User: What chemical problem does this site on a DNA-binding protein pose for an antibody Fv?

Target: MSGNVWMFSDEIDDEDLEFMSHDYVTYNMACEYYRLGIKPVVCMAHEAGAVYKIRKKVLIRRSIFEAYLREQRKI

Starting Fv: VH: QVQLQQSGPEDVKPGASVKISCKASGYSITSSLYPWNWVKQSPGKGLEWLAHIIYGDPPSYNPSLKSRATLTVDKSSSTVYLELRSLTSEDSSVYYCARAGLYPSARDDVYWGQGTTVTVSS VL: DIVMTQTPSSLPVSLGDQASISCRSSQSLDYSDFGNYVEWYLQKPGQSPKLLIYKVSNRASGVPDRFSGSGSGTDFTLKISRVEAEDLGIYYCFQDDHKPPTFGAGTKLELK

The predicted pose of the binder on its target:
Amino acid sequence: MSGNVWMFSDEIDDEDLEFMSHDYVTYNMACEYYRLGIKPVVCMAHEAGAVYKIRKKVLIRRSIFEAYLREQRKI
Amino acid sequence: QVQLQQSGPEDVKPGASVKISCKASGYSITSSLYPWNWVKQSPGKGLEWLAHIIYGDPPSYNPSLKSRATLTVDKSSSTVYLELRSLTSEDSSVYYCARAGLYPSARDDVYWGQGTTVTVSS
Amino acid sequence: DIVMTQTPSSLPVSLGDQASISCRSSQSLDYSDFGNYVEWYLQKPGQSPKLLIYKVSNRASGVPDRFSGSGSGTDFTLKISRVEAEDLGIYYCFQDDHKPPTFGAGTKLELK
């Protein structure tokens, strides 16, 4: 399981930095980055209270979503 | 109840494009967070997820489409379109649209269109 | 991509038999912090697929209790306790835990 290694500063790559540069992300961006299906992403984003409607667009506030994901993994 | 009505059968030649429609009634596609999916069914290969769109987001595609597909939404008619380009005989299949369910605490029903048969032949 | 391997490909039965259909994923779907999004669909002849089971073991609305789903890790099972004529058709498992979502190849439930 190599997924936890990217959480340390010397393991962050350009893809991580690009994703982290967004305060808000689309459902599809979250699916791509976290390698999750659309159903779990939408369900968890709603449970976390991370879903916002901005100018008729629906976006996930990244920081809130990630805090929820970390809590669910019980780190 | 949500009902999905798809456009009729298509007979086309190799290299052509088709644009299949899926009209939703009983539900507005611009007021929902539900993914609208396209699924291909071919003899001998079963079901393959092709793409989805949630209104307001960019579409997401299966890499197997090799950038030959475009999903669009016409909000005034509550219609989702799948355009497939550069068709070959391998694209001869039945194409379904389907609205997924989203919430774990809600009924997670999936609503399917009736299917659209695409036949690619010389 | 996650490969969902269904067995058997064809399952001949008599009415009233118990039927069991297996679906195995190429990677564990367990140990996800977010649960399993494994579904089962039935496609009757001439019809669109219909959802039977969602999130491994939950029956969709209107699905009789003779259908049950179970599993974890890589192994998922659909059971029909007493097969009725209306249950004949092709069964597909499906995962949406990982992108892209993928279907099994199908199991045809048919009379002997």
């Amino acid at each position: 399981m190599s997924g936890n290694v990217w959480m340390f500063s010397d393991e962050i790559d350009d893809e991580d930095l690009e994703f982290m540069s967004h305060d808000y992300v689309t459902y599809n961006m979250a699916c791509e980055y976290y390698r999750l299906g659309i159903k779990p992403v939408v369900c968890m984003a709603h449970e976390a209270g991370a879903v916002y409607k901005i100018r008729k667009k629906v976006l996930i506030r990244r920081s809130i979503f990630e805090a929820y994901l970390r809590e669910q993994r019980k780190i | 109840q949500v009902q999905l009505q798809q456009s009729g059968p298509e007979d086309v030649k190799p290299g052509a494009s088709v644009k299949i429609s899926c009209k939703a009634s009983g539900y507005s596609i611009t007021s929902s967070l539900y993914p609208w999916n396209w699924v291909k069914q071919s003899p001998g290969k079963g079901l393959e997820w092709l793409a989805h769109i949630i209104y307001g987001d960019p579409p997401s595609y299966n890499p197997s489409l090799k950038s030959r597909a475009t999903l669009t939404v016409d909000k005034s008619s509550s219609t989702v379109y799948l355009e497939l380009r550069s068709l070959t005989s391998e694209d001869s299949s039945v194409y379904y649209c389907a609205r997924a369910g989203l919430y774990p605490s809600a009924r997670d029903d999936v609503y399917w269109g009736q299917g659209t048969t695409v036949t690619v032949s010389s | 991509d996650i490969v969902m391997t269904q067995t058997p490909s064809s399952l001949p039965v008599s009415l009233g038999d118990q039927a069991s259909i297996s679906c195995r994923s190429s990677q564990s779907l367990d140990y996800s912090d977010f649960g399993n999004y494994v579904e089962w669909y039935l496609q009757k002849p001439g019809q669109s697929p219909k959802l039977l089971i969602y999130k491994v073991s939950n029956r969709a609305s209107g699905v009789p209790d003779r259908f049950s789903g179970s599993g974890s890790g890589t192994d998922f099972t659909l059971k029909i306790s007493r097969v009725e004529a209306e249950d004949l058709g092709i069964y597909y498992c499906f995962q949406d835990d990982h992108k892209p979502p993928t279907f099994g190849a199908g199991t045809k439930l048919e009379l002997k």

Model: The largely helical site mixes charges, such as Glu32, Lys39 and Glu47, with nonpolar Leu36, Ile38 and Pro40. A binder must cover the greasy patches without stranding polar groups. All structures and binding effects here come from computation, not measurement.

Binder residues carry HC or LC, for heavy or light chain, and are numbered sequentially; unlabelled residues are the target's. The parent is the best design so far.

User: True or false: LC p.Tyr37Trp + LC p.Asp96Tyr changes binding very little.

Model: False; predicted binding deteriorates sharply. In the parent, LC Tyr37 lies against Lys39 and Pro40, and LC Asp96 hydrogen-bonds to the Lys39 backbone. The variant has no reliable pose, perhaps because larger rings crowd this spot.

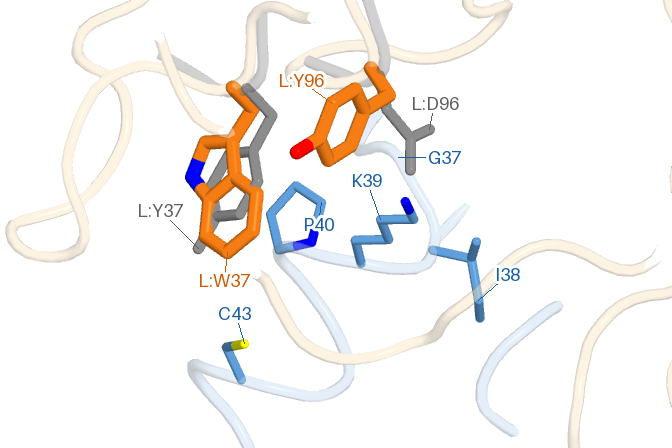
LC p.Tyr37Trp + LC p.Asp96Tyr near Lys39 and Pro40, with old side chains gray, new ones orange and target residues blue. In every panel, a dashed line is a polar contact in that particular model; the discussion ignores those that don't recur across predictions.

User: How does LC p.Lys99Tyr compare with the parent?

Model: It probably outperforms it, and becomes the new parent. This CDR-L3 position trades a salt bridge with Glu32 for packing against Cys31, Glu32, Arg35 and Leu36, plus backbone hydrogen bonding with Arg35. Broad coverage seems worth more than the charge pair.

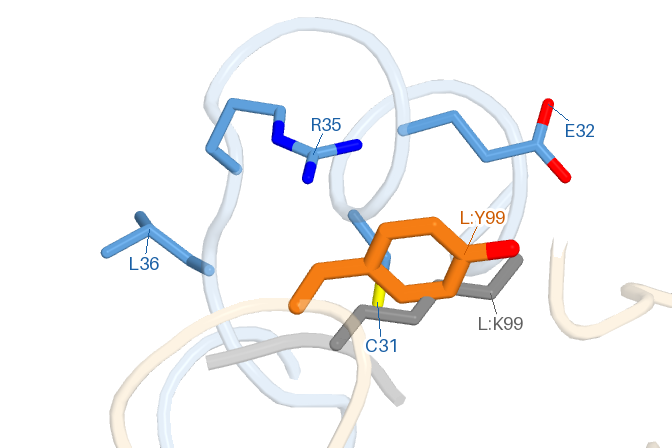
LC p.Lys99Tyr beside Cys31, Glu32, Arg35 and Leu36.

User: Categorise HC p.His52Trp + HC p.Gly56Gln + HC p.Leu102Arg + HC p.Pro104Tyr: affinity-enhancing, affinity-reducing or affinity-neutral?

Model: Strongly affinity-reducing, by prediction. HC Trp52 adds packing but forfeits histidine's hydrogen bond to Asn28, and HC Arg102 abandons leucine's nonpolar contact with Val42. HC Tyr104 reaches His46, apparently without compensating.

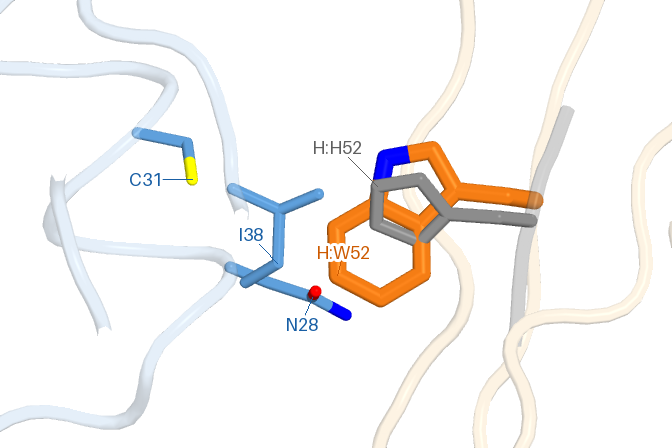
HC p.His52Trp beside Asn28, Cys31 and Ile38.

User: True or false: LC p.Tyr31Asn + LC p.Asp97Ser + LC p.His98Tyr + LC p.Tyr99Lys makes little difference.

Model: False; modelled binding weakens. LC Asn31 loses the ring's contacts with Leu36 and Lys74. LC Lys99 regains the Glu32 salt bridge but also lets go of Leu36, so uncovering that leucine may be the cost.

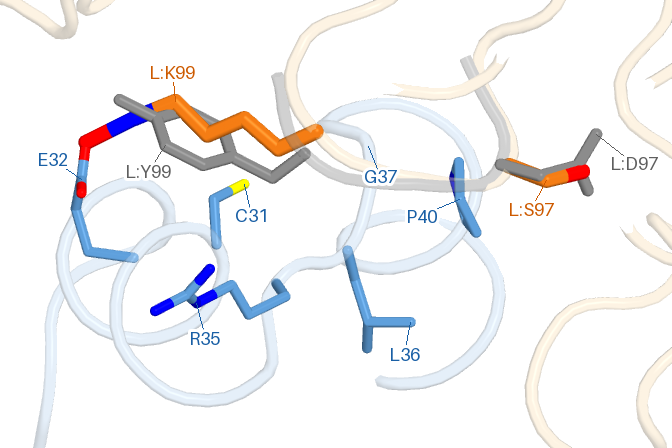
LC p.Tyr99Lys + LC p.Asp97Ser near Glu32, Leu36 and Gly37.

User: Evaluate LC p.Asp96Glu.

Model: It probably underperforms the parent. Glutamate forms a salt bridge with Lys39 but loses aspartate's hydrogen bonds to the Ile38 and Lys39 backbone. The extra methylene likely carries the carboxylate past those partners.

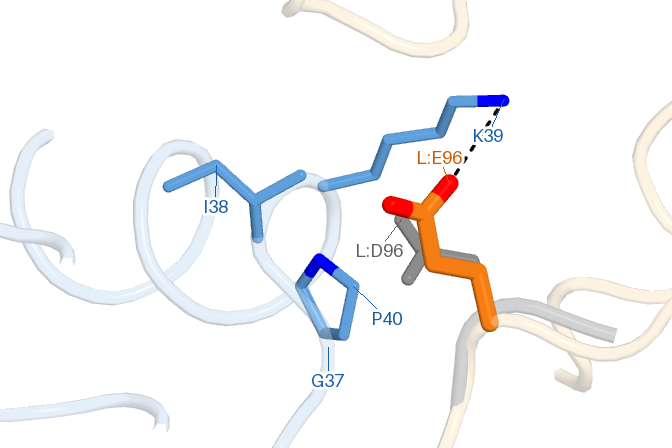
LC p.Asp96Glu beside Gly37, Ile38 and Lys39.

User: Which category fits HC p.Asp57Ile + HC p.Ser60His + HC p.Tyr61Ile + LC p.Pro100Val?

Model: Affinity-reducing, with a large predicted loss. HC position 57 shifts from Thr26 to Tyr27, and HC His60 only grazes Asn28, dropping serine's hydrogen bond to Glu32. LC Tyr99 also slips off Leu36, suggesting that the disturbance spreads.

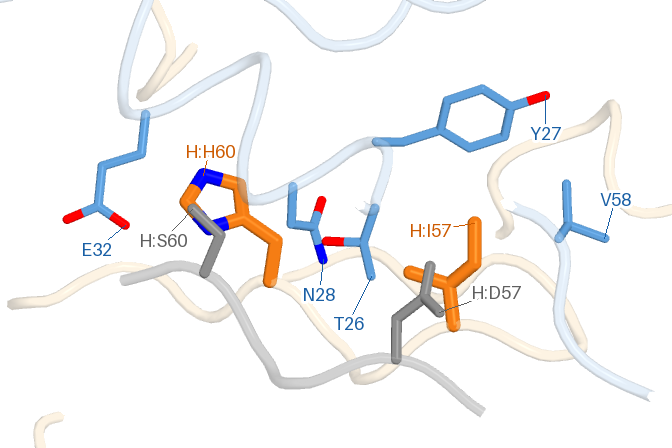
HC p.Asp57Ile + HC p.Ser60His near Thr26, Tyr27, Asn28 and Glu32.

User: True or false: LC p.Ser32Pro + LC p.Tyr99Asp barely alters binding.

Model: False; computed binding falls steeply, with no dependable pose. Proline may distort CDR-L1 where serine touches Lys74, while aspartate replaces a well-packed ring with a negative charge near Glu32.

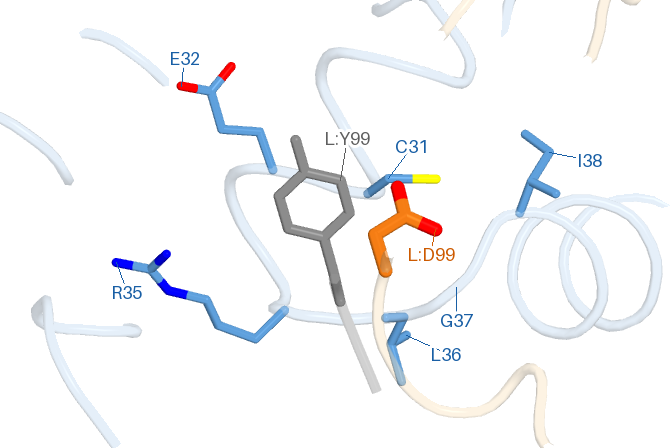
LC p.Tyr99Asp near Cys31, Glu32 and Arg35.

User: How does HC p.Asp57Phe + HC p.Leu102Asp + LC p.Ser32Gln + LC p.Tyr37Leu fare?

Model: It probably falls far below the parent, and its placement is uncertain. The original residues contact Thr26, Val42, Lys74, Lys39 and Pro40. A carboxylate facing nonpolar Val42 is one plausible liability, and losing the ring over Pro40 another.

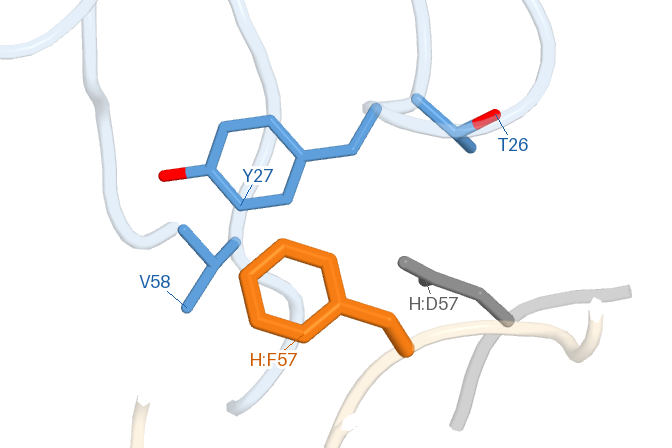
HC p.Asp57Phe near Thr26, Tyr27 and Val58.

User: Categorise HC p.Ser60Ala.

Model: Affinity-neutral in the prediction, so serine stays. Alanine still rests on Asn28 but cannot hydrogen-bond to Glu32. That bond seems to add little, perhaps because water serves the glutamate equally well.

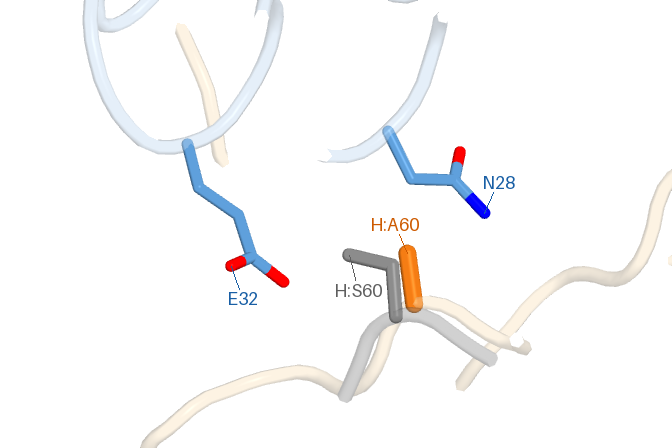
HC p.Ser60Ala beside Asn28 and Glu32.

User: True or false: HC p.Ser32Val + HC p.Ser60Tyr + HC p.Gly101Asp + LC p.His98Asp has little effect.

Model: False; binding is predicted to deteriorate greatly, and no convincing pose emerges. Of the replaced residues, only HC Ser60 has firm target contacts. Tyrosine may not fit there against Asn28, though the cause remains unresolved.

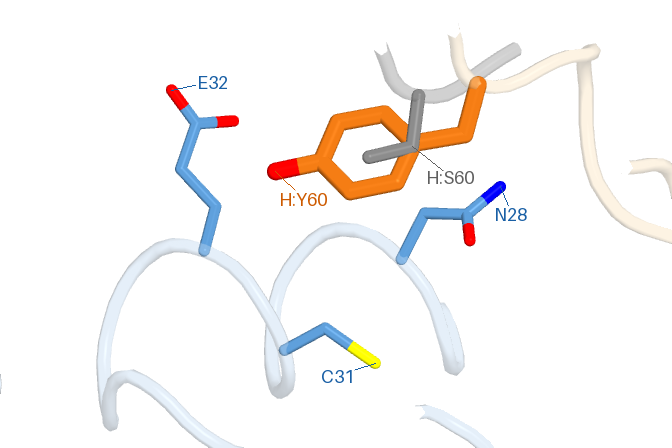
HC p.Ser60Tyr near Asn28, Cys31 and Glu32.

User: Evaluate LC p.Ser32Lys + LC p.Tyr37Phe.

Model: It probably beats the parent, and both mutations carry forward. LC Phe37 keeps Lys39 and Pro40 and adds Cys43, a patch that may suit a ring without a hydroxyl. LC position 32 moves from Lys74 to a backbone hydrogen bond with Gln72. Nearby, LC Tyr31 gains Met44 and LC Phe34 gains Tyr68. Either mutation could be responsible.

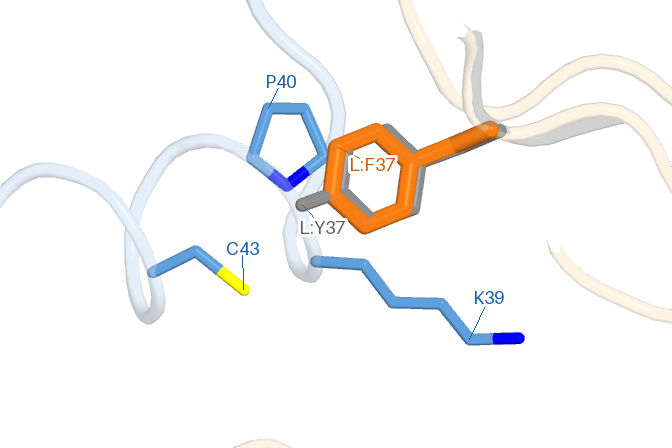
LC p.Tyr37Phe beside Lys39, Pro40 and Cys43.

User: Where does HC p.Gly101Leu + HC p.Asp108Asn + LC p.Lys32Arg + LC p.Asp97Leu belong?

Model: It is computed to be strongly affinity-reducing. Neutralising HC Asp108 removes a salt bridge with Lys39, while LC Arg32 loses the Gln72 hydrogen bond and approaches the like-charged Arg73. Both changes look electrostatically unfavorable.

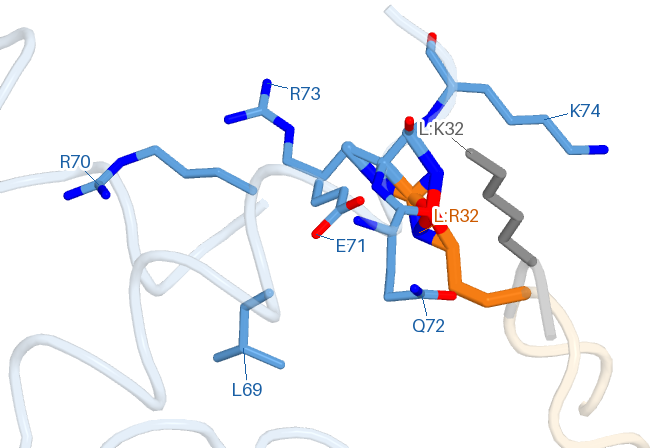
LC p.Lys32Arg near Gln72, Arg73 and Lys74.

User: True or false: LC p.Lys32Asp + LC p.Asp33Phe + LC p.His98Pro + LC p.Tyr99Gly leaves binding much the same.

Model: False; expected binding drops heavily, without a trustworthy pose. Glycine removes the ring covering Cys31 through Leu36, and an adjacent proline could reshape CDR-L3. The CDR-L1 mutations near Gln72 may contribute too.

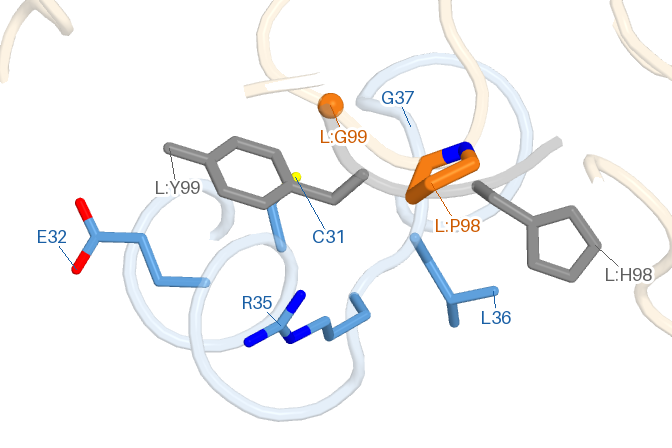
LC p.Tyr99Gly + LC p.His98Pro near Cys31, Arg35 and Leu36.

User: How does LC p.Phe37Leu compare?

Model: It probably underperforms the parent by a wide margin. Leucine keeps Lys39 and Pro40 but misses Cys43, and heavy-chain contacts rearrange, breaking the bond from HC His52 to Asn28. The earlier tyrosine also misses Cys43, so the ring's shape may matter for seating the whole Fv.

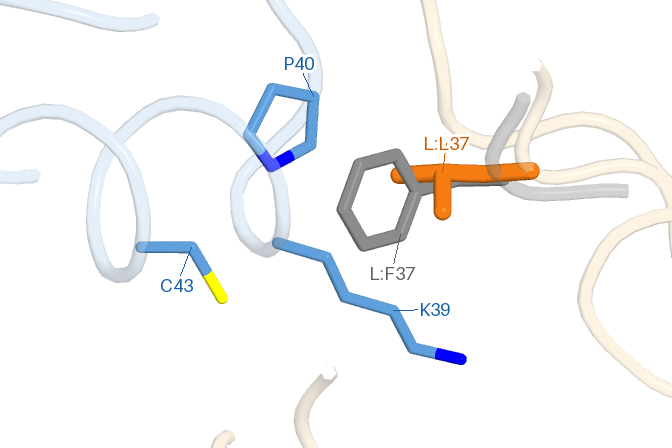
LC p.Phe37Leu beside Lys39, Pro40 and Cys43.

User: Categorise HC p.Asp57Leu + LC p.Tyr99Phe.

Model: Predicted to be affinity-reducing. LC Phe99 preserves tyrosine's contacts, whereas HC Leu57 loosens from Thr26 and HC Ile54 leaves Tyr27. That points toward CDR-H2, without clearing the missing hydroxyl.

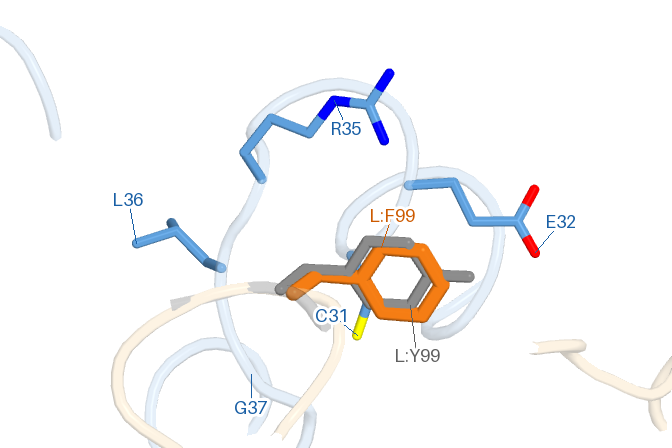
LC p.Tyr99Phe beside Cys31, Glu32, Arg35 and Leu36.

User: True or false: HC p.Ile54Gln + HC p.Pro58Thr changes binding very little.

Model: True, as modelled, and the parent stays. HC Gln54 exchanges packing on Tyr27 for a hydrogen bond to Asn28, plausibly an even trade. HC Thr58 keeps proline's backbone bond to Asn28.

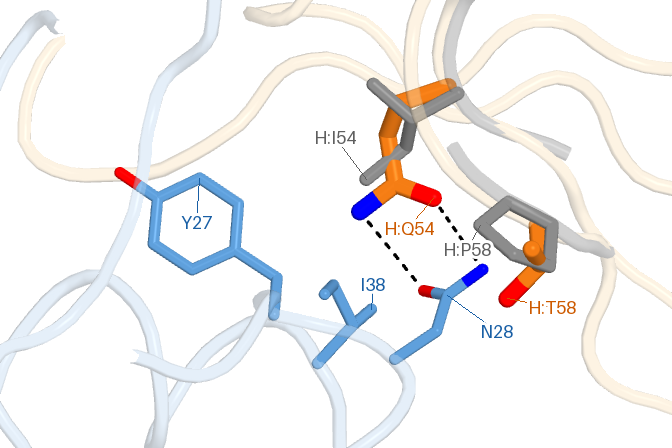
HC p.Ile54Gln + HC p.Pro58Thr near Tyr27, Asn28 and Ile38.

User: Evaluate HC p.Gly56Asn + LC p.Asp33Lys + LC p.Asp97Ser + LC p.Tyr99Trp.

Model: It probably outperforms the parent, and all four are kept. LC Lys33 forms a salt bridge with Glu47, where aspartate merely brushes Gln72. LC Trp99 covers the same residues as tyrosine, LC Ser97 retains the backbone bond to Gly37, and HC Asn56 stays peripheral. The new charge pair is a likely contributor, but is not tested alone.

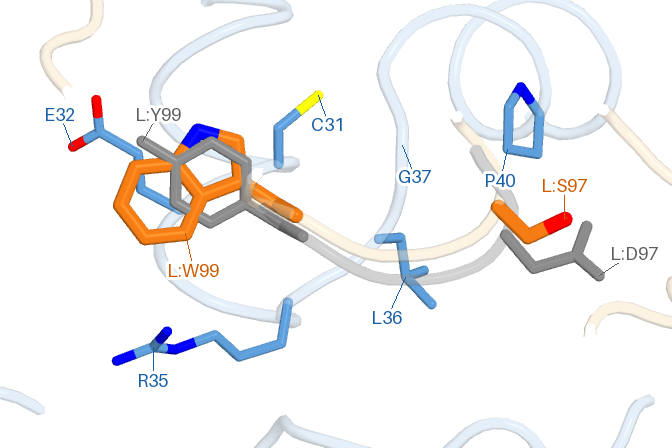
LC p.Tyr99Trp + LC p.Asp97Ser near Cys31, Arg35, Leu36 and Gly37.

User: Which design is best overall?

Model: That last variant, which has a confidently modelled interface and is predicted to bind far better than the start.

Final Fv: VH: QVQLQQSGPEDVKPGASVKISCKASGYSITSSLYPWNWVKQSPGKGLEWLAHIIYNDPPSYNPSLKSRATLTVDKSSSTVYLELRSLTSEDSSVYYCARAGLYPSARDDVYWGQGTTVTVSS VL: DIVMTQTPSSLPVSLGDQASISCRSSQSLDYKKFGNFVEWYLQKPGQSPKLLIYKVSNRASGVPDRFSGSGSGTDFTLKISRVEAEDLGIYYCFQDSHWPPTFGAGTKLELK

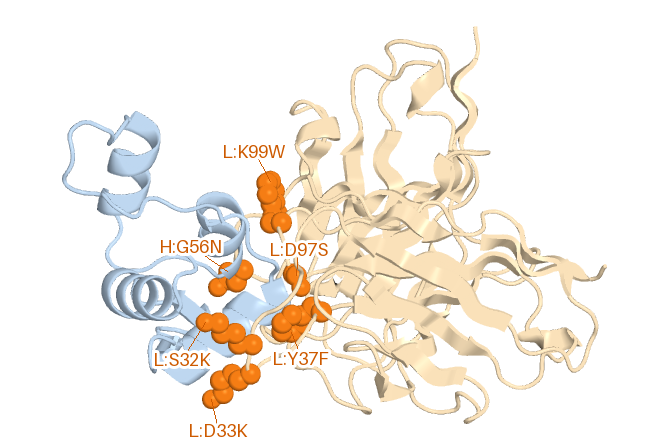
The final complex, with the target pale blue, the binder pale orange and side chains that differ from the start as orange spheres.

User: What does this target want from a binder?

Model: The predictions favor aromatic cover from the light chain: tyrosine or tryptophan at LC 99 over Cys31 through Leu36, phenylalanine at LC 37 over Pro40 and Cys43, and LC Tyr31 and LC Phe34 around Met44. They favor a short aspartate at LC 96 for the Ile38 and Lys39 backbone. The best design also sets LC Glu39 against Lys39, LC Lys33 against Glu47, HC His52 against Asn28 and nonpolar HC Leu102 against Val42. HC 54, 58 and 60 tolerate some change.

The clearest things to avoid are lengthening LC Asp96 and replacing the LC 37 ring with leucine. Combined mutations suggest, less firmly, avoiding charge at HC 102, bulk at HC 60, nonpolar residues at HC 57 and arginine near Arg73.